Mutational analysis of a minibinder designed against a universal stress protein

The target is a universal stress protein from Gammaproteobacteria, with the sequence: MTRYRHVLAAVDFSEATDPVAGQALDLARRYEAELTFLHVLEYVPPLDLGYEPVVAPDWLPDEQELLAAARARLEELAGRLGAREAHLRAEWGHPRSDVVRLAEEAGADLIVLGSHGRRGLTRLLGSTADAVLHSARCDVLAVRIG

The starting minibinder, 66 residues long, has the sequence: RRFKAENMIAVLQDENGEYKYVFRDGDTVYIARSKDDVEEIPLSAYEELRAEYRSNPDARVYDLHR

This is the structural model for those sequences.
């Protein structure tokens, strides 16, 4: 009897990332579920081309270079974990709202994320984890660090 | 180069609306106000600065990744 069908790990490439993705991978394999690694880049007004043309300084990476770099980091993560089955998604957006929205769009029934992104503050929820826990309509697993 | 896409981690906006672009290479963080105005600080100092910006209601932190 399988409980979860699609596990989604929301990662931010902090020290929490490998434990979070590893836990999601382990659970996905135990339940024979689909696996997604998601990263949401918080959109930035100087780099945002969605609502109005903004001329970013030419010495900065552009929107597509930043998206490609995030995808490459997801590929490296999947490679380190041997998670060849993982669907990899890098998206511009607002992490506090868009992790839930993208998980729903993907059909995820478990969201795995870190309780926060760095050691030494393990008793405080990060803002993304807090928002996801309040708004998600599926199960959420907050992985503790440290 | 320190301005590579893979190294860009955040944008900070201060209370005057001015942007600083944040790049990380290992334990070193580069905070650029322009191509030629770049401050280099340790990662631990950046984490303190980021927390300070997040606690200021007139400032913004836009995290691309950590």
């Amino acid at each position: 009897m399988t409980r979860y069908r699609h596990v989604l790990a929301a990662v931010d490439f902090s020290e929490a990332t490998d434990p979070v993705a590893g836990q999601a991978l382990d659970l996905a394999r135990r339940y024979e579920a689909e696996l997604t690694f998601l990263h949401v880049l918080e959109y930035v007004p100087p780099l945002d081309l969605g609502y109005e043309p903004v001329v970013a300084p030419d010495w900065l990476p552009d929107e597509q270079e930043l998206l490609a770099a995030a995808r490459a980091r997801l590929e490296e993560l999947a490679g380190r974990l041997g998670a060849r089955e993982a669907h990899l998604r890098a998206e511009w957006g607002h992490p506090r709202s868009d992790v839930v929205r993208l998980a729903e769009e993907a059909g995820a029934d478990l969201i795995v994320l870190g309780s926060h992104g760095r050691r030494g503050l393990t008793r405080l929820l990060g803002s993304t984890a807090d928002a996801v826990l309040h708004s998600a309509r599926c199960d959420v697993l907050a992985v503790r660090i440290g | 180069r320190r301005f590579k896409a893979e190294n860009m981690i955040a944008v900070l906006q201060d209370e005057n609306g001015e942007y600083k672009y944040v790049f990380r290479d290992g334990d070193t963080v580069y905070i650029a106000r322009s191509k030629d105005d770049v401050e280099e600080i340790p990662l631990s100092a950046y984490e303190e600065l980021r927390a300070e910006y997040r606690s200021n209601p007139d400032a913004r932190v836009y995290d691309l990744h950590r």

All structures and effects on binding described here come from computed models of the complex, not from measurement.

1. The first round mutates histidine 65 to leucine in the binder's C-terminal loop, and predicted affinity is higher. His65 lies against target Phe13 and Arg73. Leu65 keeps Phe13, reaches the helical residues Ala69 and Ala70, and forms a backbone hydrogen bond to Arg73, so an aliphatic side chain probably suits this largely nonpolar patch better. Elsewhere, binder Arg66 gains a salt bridge with target Asp12, while binder Asp63 loses its hydrogen bonds to target Glu42. The variant becomes the current lead.

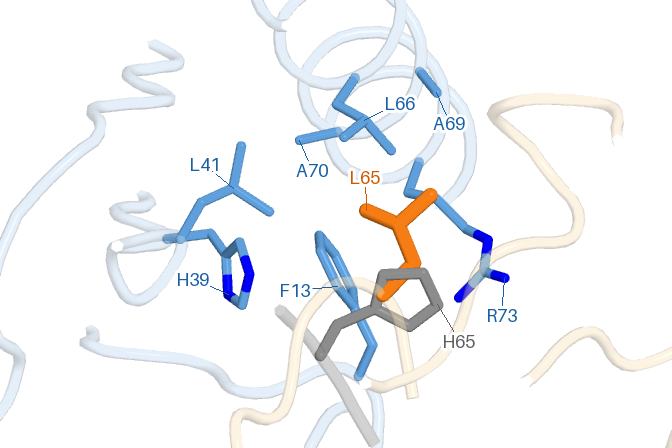
Histidine 65 (gray) to leucine (orange), with target residues in blue, including Phe13, Ala69, Ala70 and Arg73. Throughout, dashed lines are the polar contacts of just the one model drawn; the discussion ignores those that don't recur across predictions.

2. Changing aspartate 63 to asparagine, in the binder's fifth strand, is expected to enhance affinity. Asp63 only grazes target Glu42, whereas Asn63 restores the hydrogen bonding lost in round 1, including the link between the two backbones. The neutral amide plausibly lets the strand approach Glu42 without charge repulsion. Although binder Arg66 gives up its salt bridge with target Asp12, the mutation is carried forward.

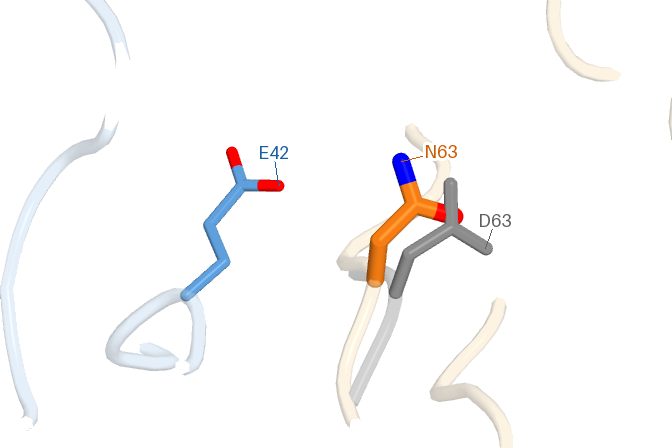
Aspartate 63 to asparagine, beside target Glu42.

3. Mutating lysine 35 to proline in a binder loop leaves predicted affinity about the same. Both residues rest against target Trp59, which suggests that this contact needs some hydrocarbon surface but not a positive charge. The current lead keeps Lys35.

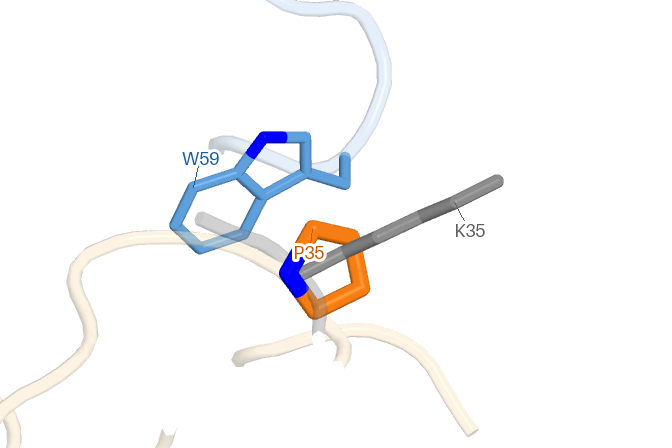
Lysine 35 to proline, beside target Trp59.

4. At the same position, lysine 35 to leucine is expected to make little difference to affinity. Leucine also meets target Trp59. Binder Tyr21 picks up target Pro57, while binder Leu64 and Arg66 lose target Leu41 and Phe13, respectively. A more hydrophobic residue seems to offer no advantage here, and the mutation is not retained.

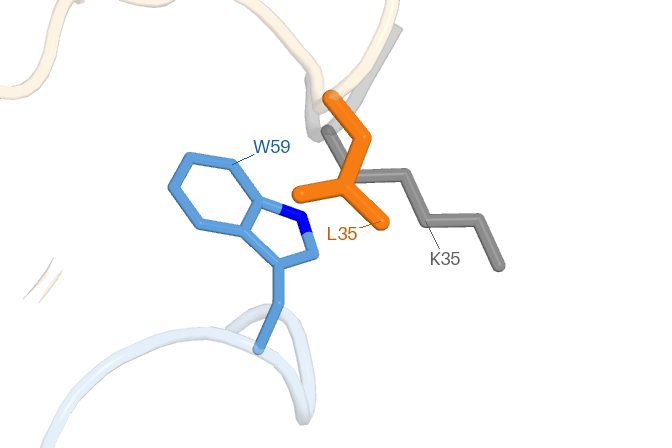
Lysine 35 to leucine, beside target Trp59.

5. This round takes alanine 5 to isoleucine in the binder's N-terminal loop, and predicted affinity is far lower. Ala5 nestles among target Pro61, Glu65 and Leu66, where a loop meets a helix. The variant cannot be placed reliably on the target, so its contacts are unknown. A reasonable inference is that the branched side chain is too large for the space alanine occupies. Ala5 stays.

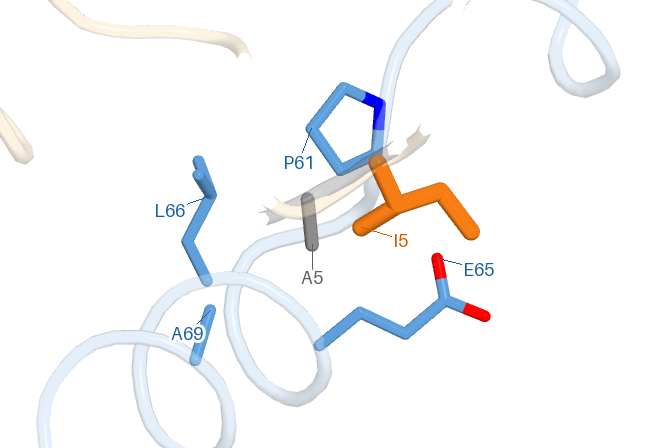
Alanine 5 to isoleucine, with target Pro61, Glu65, Leu66 and Ala69.

6. Mutation of binder leucine 65 to tryptophan is expected to reduce affinity greatly. Like leucine in the current lead, tryptophan touches target Phe13, Leu41, Ala69 and Ala70, but it leans on Arg73 without the backbone hydrogen bond. Target Glu42 also loses its backbone pairing with binder Asn63, its salt bridge with binder Arg60 and its contact with binder Tyr62. The bulky indole may displace the neighboring strand, at a cost that a new backbone bond between binder Arg66 and target Asp12 does not repay. Leu65 is kept.

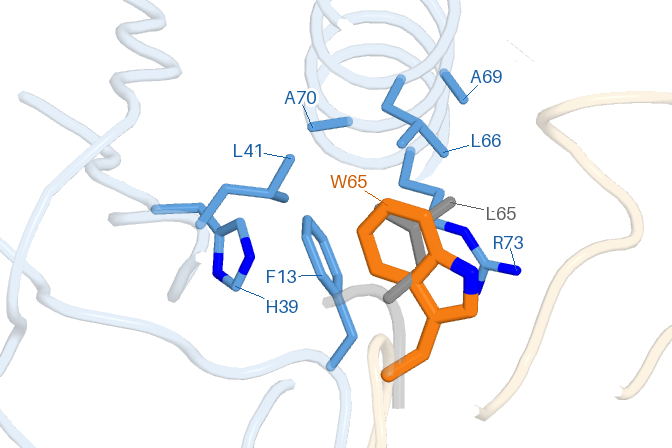
Leucine 65 to tryptophan, among target Phe13, Leu41, Ala69, Ala70 and Arg73.

7. With leucine 65 to phenylalanine, predicted affinity is much lower. The ring meets the same target residues as tryptophan did, and again both the backbone bond to target Arg73 and the backbone pairing of binder Asn63 with target Glu42 disappear. Leucine has now outperformed histidine, tryptophan and phenylalanine, suggesting that the site accommodates an aliphatic group more readily than a flat, rigid ring. The current lead stands.

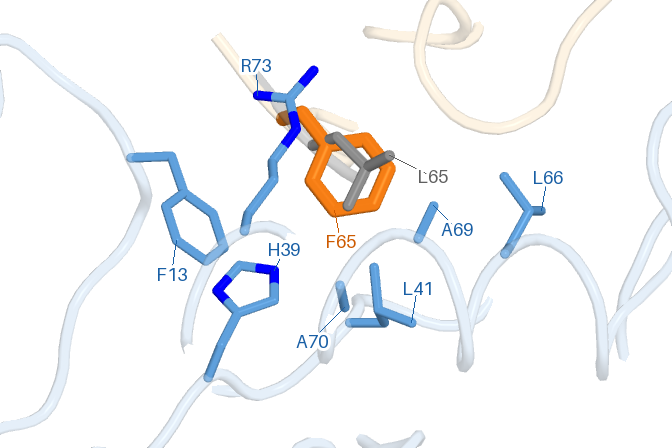
Leucine 65 to phenylalanine, among target Phe13, Leu41, Ala69, Ala70 and Arg73.

8. Two binder loop mutations, methionine 8 to alanine and leucine 65 to phenylalanine, are together expected to reduce affinity sharply. Met8 lies across target Pro61 and Leu66, whereas Ala8 only skims Leu66 and Arg73. The binder shifts on the target, and Phe65 adds contact with target Leu66 but lacks the backbone bond to Arg73. Trimming methionine evidently does not rescue phenylalanine. Its own cost is unclear, because Phe65 alone is already very unfavorable. Neither mutation is adopted.

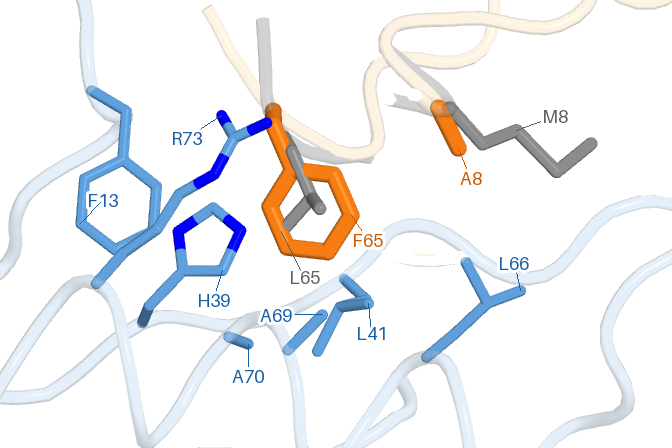
Leucine 65 to phenylalanine with methionine 8 to alanine, showing target Phe13, Leu41, Leu66 and Arg73.

9. Converting leucine 64 to asparagine, just after the binder's fifth strand, gives a far lower predicted affinity. The backbone hydrogen bond to target His39 survives, but contact with the target strand residues Leu41 and Trp92 is lost. Binder Asn63 also loses its backbone pairing with target Glu42, and binder Leu65 and Arg66 leave target Phe13. A hydrophobic side chain here appears to anchor the whole tail in a way that a polar amide cannot. The variant is set aside.

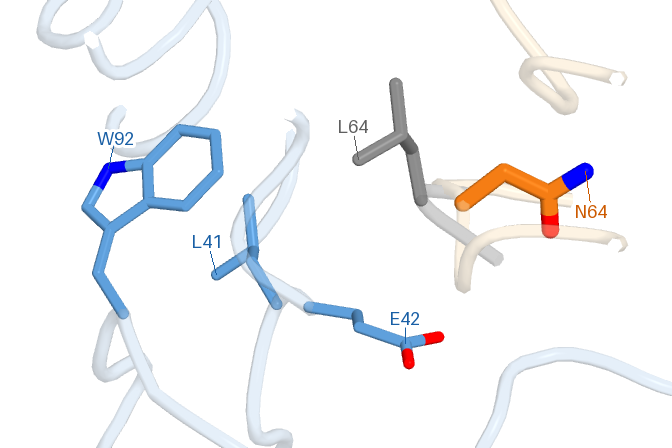
Leucine 64 to asparagine, with target Leu41, Glu42 and Trp92.

10. In the binder's fifth strand, tyrosine 62 to tryptophan is expected to reduce affinity. Either ring contacts target Glu42, Val44 and Pro45, but with tryptophan the adjacent binder Asn63 no longer hydrogen bonds to Glu42. The larger ring finds no new partner and may hold the strand away from the target. Tyr62 remains.

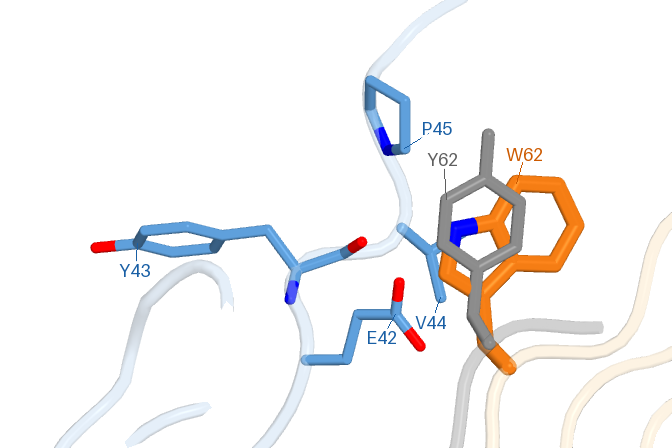
Tyrosine 62 to tryptophan, with target Glu42, Tyr43, Val44 and Pro45.

11. This round combines tyrosine 19 to arginine, in the binder's second strand, with leucine 64 to isoleucine, and predicted affinity is higher. Tyr19 touches target Val44, whereas Arg19 hydrogen bonds to the backbone of Pro45 and lies along Leu47, as suits a long side chain with a polar tip. Ile64 keeps the backbone bond to target His39 and the contact with Trp92, exchanging Leu41 for Leu66. Binder Arg66 regains its salt bridge with target Asp12, and binder Leu65 trades target Phe13 for added contact with Arg73. Neither mutation is tested alone, so the credit cannot be divided. Both enter the current lead.

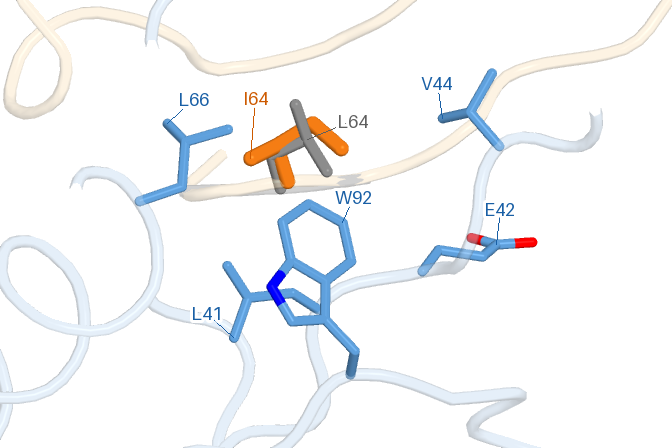
Leucine 64 to isoleucine, with target Leu41, Leu66 and Trp92.

12. Mutating alanine 32 to glycine in the binder's third strand lowers predicted affinity. The alanine methyl group sits against target Trp59, which glycine scarcely reaches. Binder Phe23 gains contact with that tryptophan, apparently without making up the loss, and glycine may also loosen the strand. Ala32 is retained.

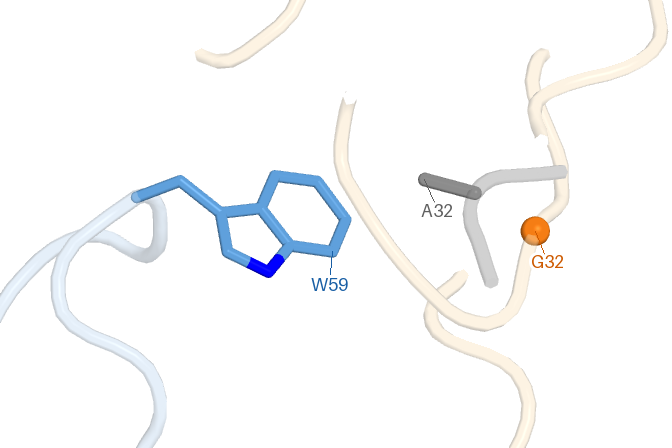
Alanine 32 to glycine, beside target Trp59.

13. Arginine 19 to valine and arginine 66 to valine, made together in the binder, are expected to reduce affinity. Val19 has no lasting target contact, forfeiting the bond to Pro45 and the contact with Leu47. Val66 still touches target Asp12, Phe13 and Ser14 but cannot form the salt bridge. Lost reach at one position, lost charge at the other, or both could be responsible. The current lead keeps both arginines.

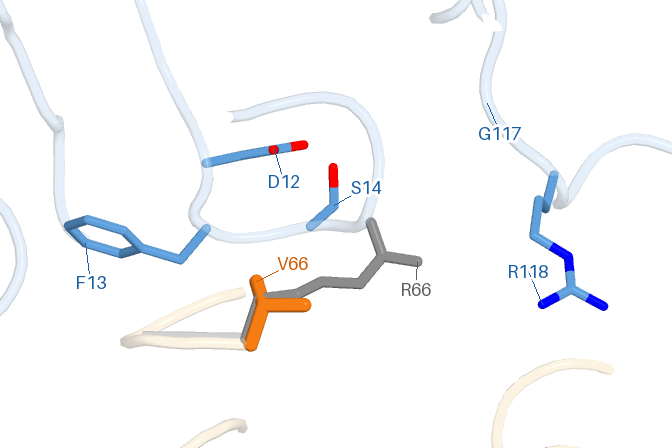
Arginine 66 to valine, with target Asp12, Phe13, Ser14 and Arg118.

14. When the binder loop is changed by alanine 5 to glutamate, predicted affinity is far lower. Glu5 keeps target Pro61 and Glu65 but loses Leu66, and it brings a negative charge close to that of Glu65. Binder Leu65 also loses target Ala69 and its backbone bond to Arg73. Repulsion probably compounds the cost of a larger side chain, and the mutation is dropped.

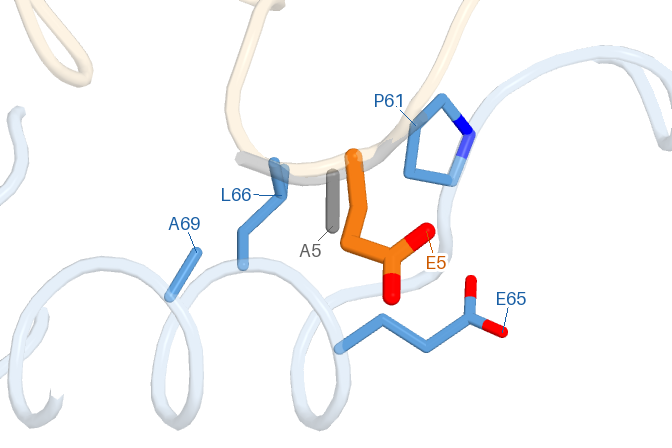
Alanine 5 to glutamate, with target Pro61, Glu65, Leu66 and Ala69.

15. Alanine 5 to valine is expected to reduce affinity, though less severely than isoleucine or glutamate. Valine preserves the contacts with target Pro61, Glu65 and Leu66, so these do not explain the decline. Farther away, binder Leu65 loses some contact with target Arg73, and binder Arg66 loses its salt bridge. All three replacements are consistent with a tight site where extra bulk disturbs the binder's seating. Alanine is kept.

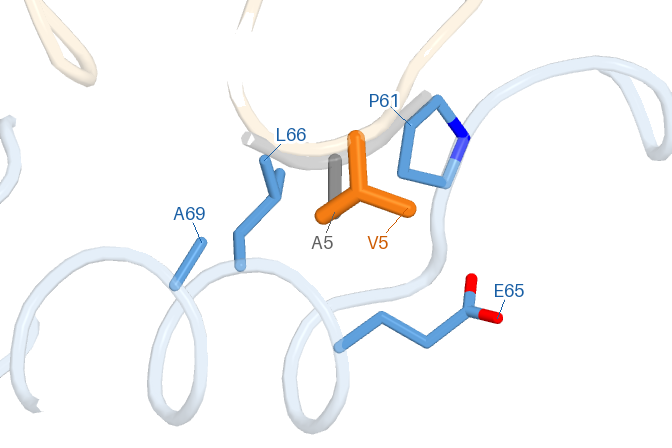
Alanine 5 to valine, with target Pro61, Glu65, Leu66 and Ala69.

16. Pairing alanine 32 to phenylalanine with tyrosine 62 to proline, both in binder strands, makes predicted affinity much lower. In the current lead, Ala32 meets target Trp59 and Tyr62 meets target Glu42, Val44 and Pro45, but the variant yields no dependable arrangement of the complex. Phenylalanine may crowd Trp59, while proline removes an aromatic surface and may distort its strand. The effects cannot be separated, and neither mutation goes forward.

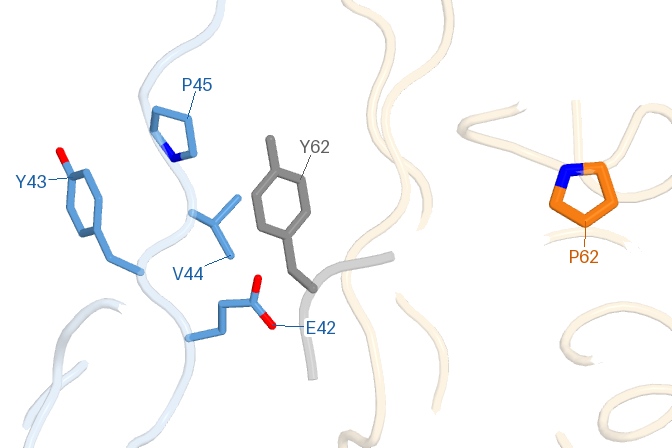
Tyrosine 62 to proline, superimposed on the earlier design's pose, with target Glu42, Tyr43, Val44 and Pro45.

17. Changing tyrosine 21 to phenylalanine in the binder's second strand leaves predicted affinity essentially unchanged. The ring still meets target Trp59 and Leu60, although contact with Pro57 lapses, as does the salt bridge between binder Arg66 and target Asp12. The hydroxyl group therefore seems dispensable. With no gain, the current lead retains Tyr21.

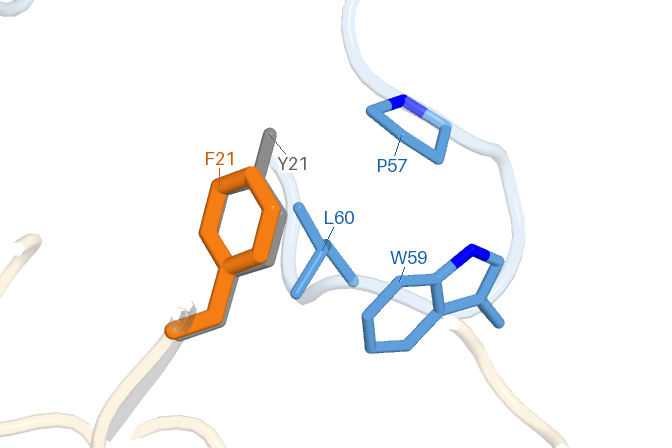
Tyrosine 21 to phenylalanine, with target Pro57, Trp59 and Leu60.

18. At the binder's C-terminus, arginine 66 to glutamine is expected to leave affinity about where it is. Arg66 forms a salt bridge with target Asp12 and touches Phe13 and Ser14, but it also lies near the positive target Arg118. Gln66 makes only glancing contacts, so relief from repulsion may offset the lost attraction. This hints that position 19 mattered more in round 13, although glutamine need not behave like valine. Arg66 stays.

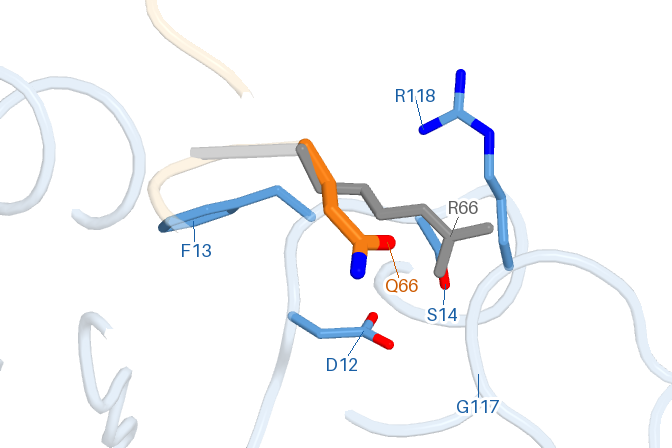
Arginine 66 to glutamine, with target Asp12, Phe13, Ser14 and Arg118.

The best design overall is the one reached in round 11. It carries tyrosine 19 to arginine, aspartate 63 to asparagine, leucine 64 to isoleucine and histidine 65 to leucine. Its interface is modelled with confidence, and its predicted affinity is far higher than that of the starting design.

Its sequence is: RRFKAENMIAVLQDENGERKYVFRDGDTVYIARSKDDVEEIPLSAYEELRAEYRSNPDARVYNILR

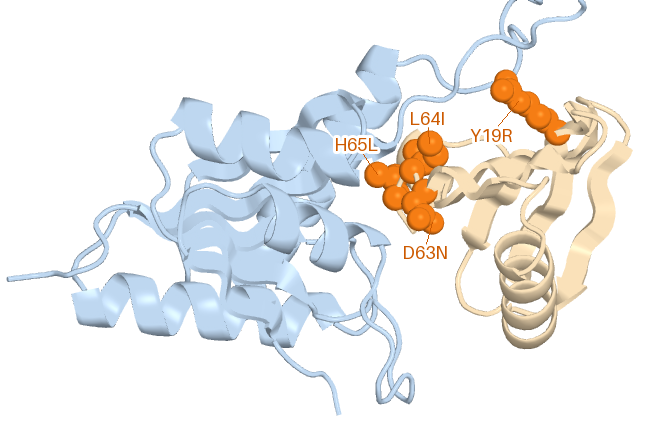
The final complex, with the target in pale blue, the binder in pale orange and the side chains that differ from the start as orange spheres.

Against this target, the predictions favor a binder whose residues 62 to 65 combine backbone hydrogen bonds with closely fitting side chains. Tyrosine is preferred to tryptophan at 62, and neutral asparagine to aspartate at 63, both beside target Glu42. Position 64 calls for a hydrophobic residue such as isoleucine or leucine against target Trp92, and position 65 for leucine against target Ala69, Ala70 and Arg73. Arginine at 19, reaching the backbone of target Pro45, belongs to the favored combination, though its separate contribution is unknown.

Around target Trp59 to Leu66, the models favor alanine at binder positions 5 and 32 and accept either tyrosine or phenylalanine at 21. Position 35 tolerates proline or leucine, and position 66 tolerates glutamine. The predictions argue against enlarging position 5 or making it acidic, removing the methyl group at 32, placing a small polar residue at 64, and introducing an aromatic ring at 65.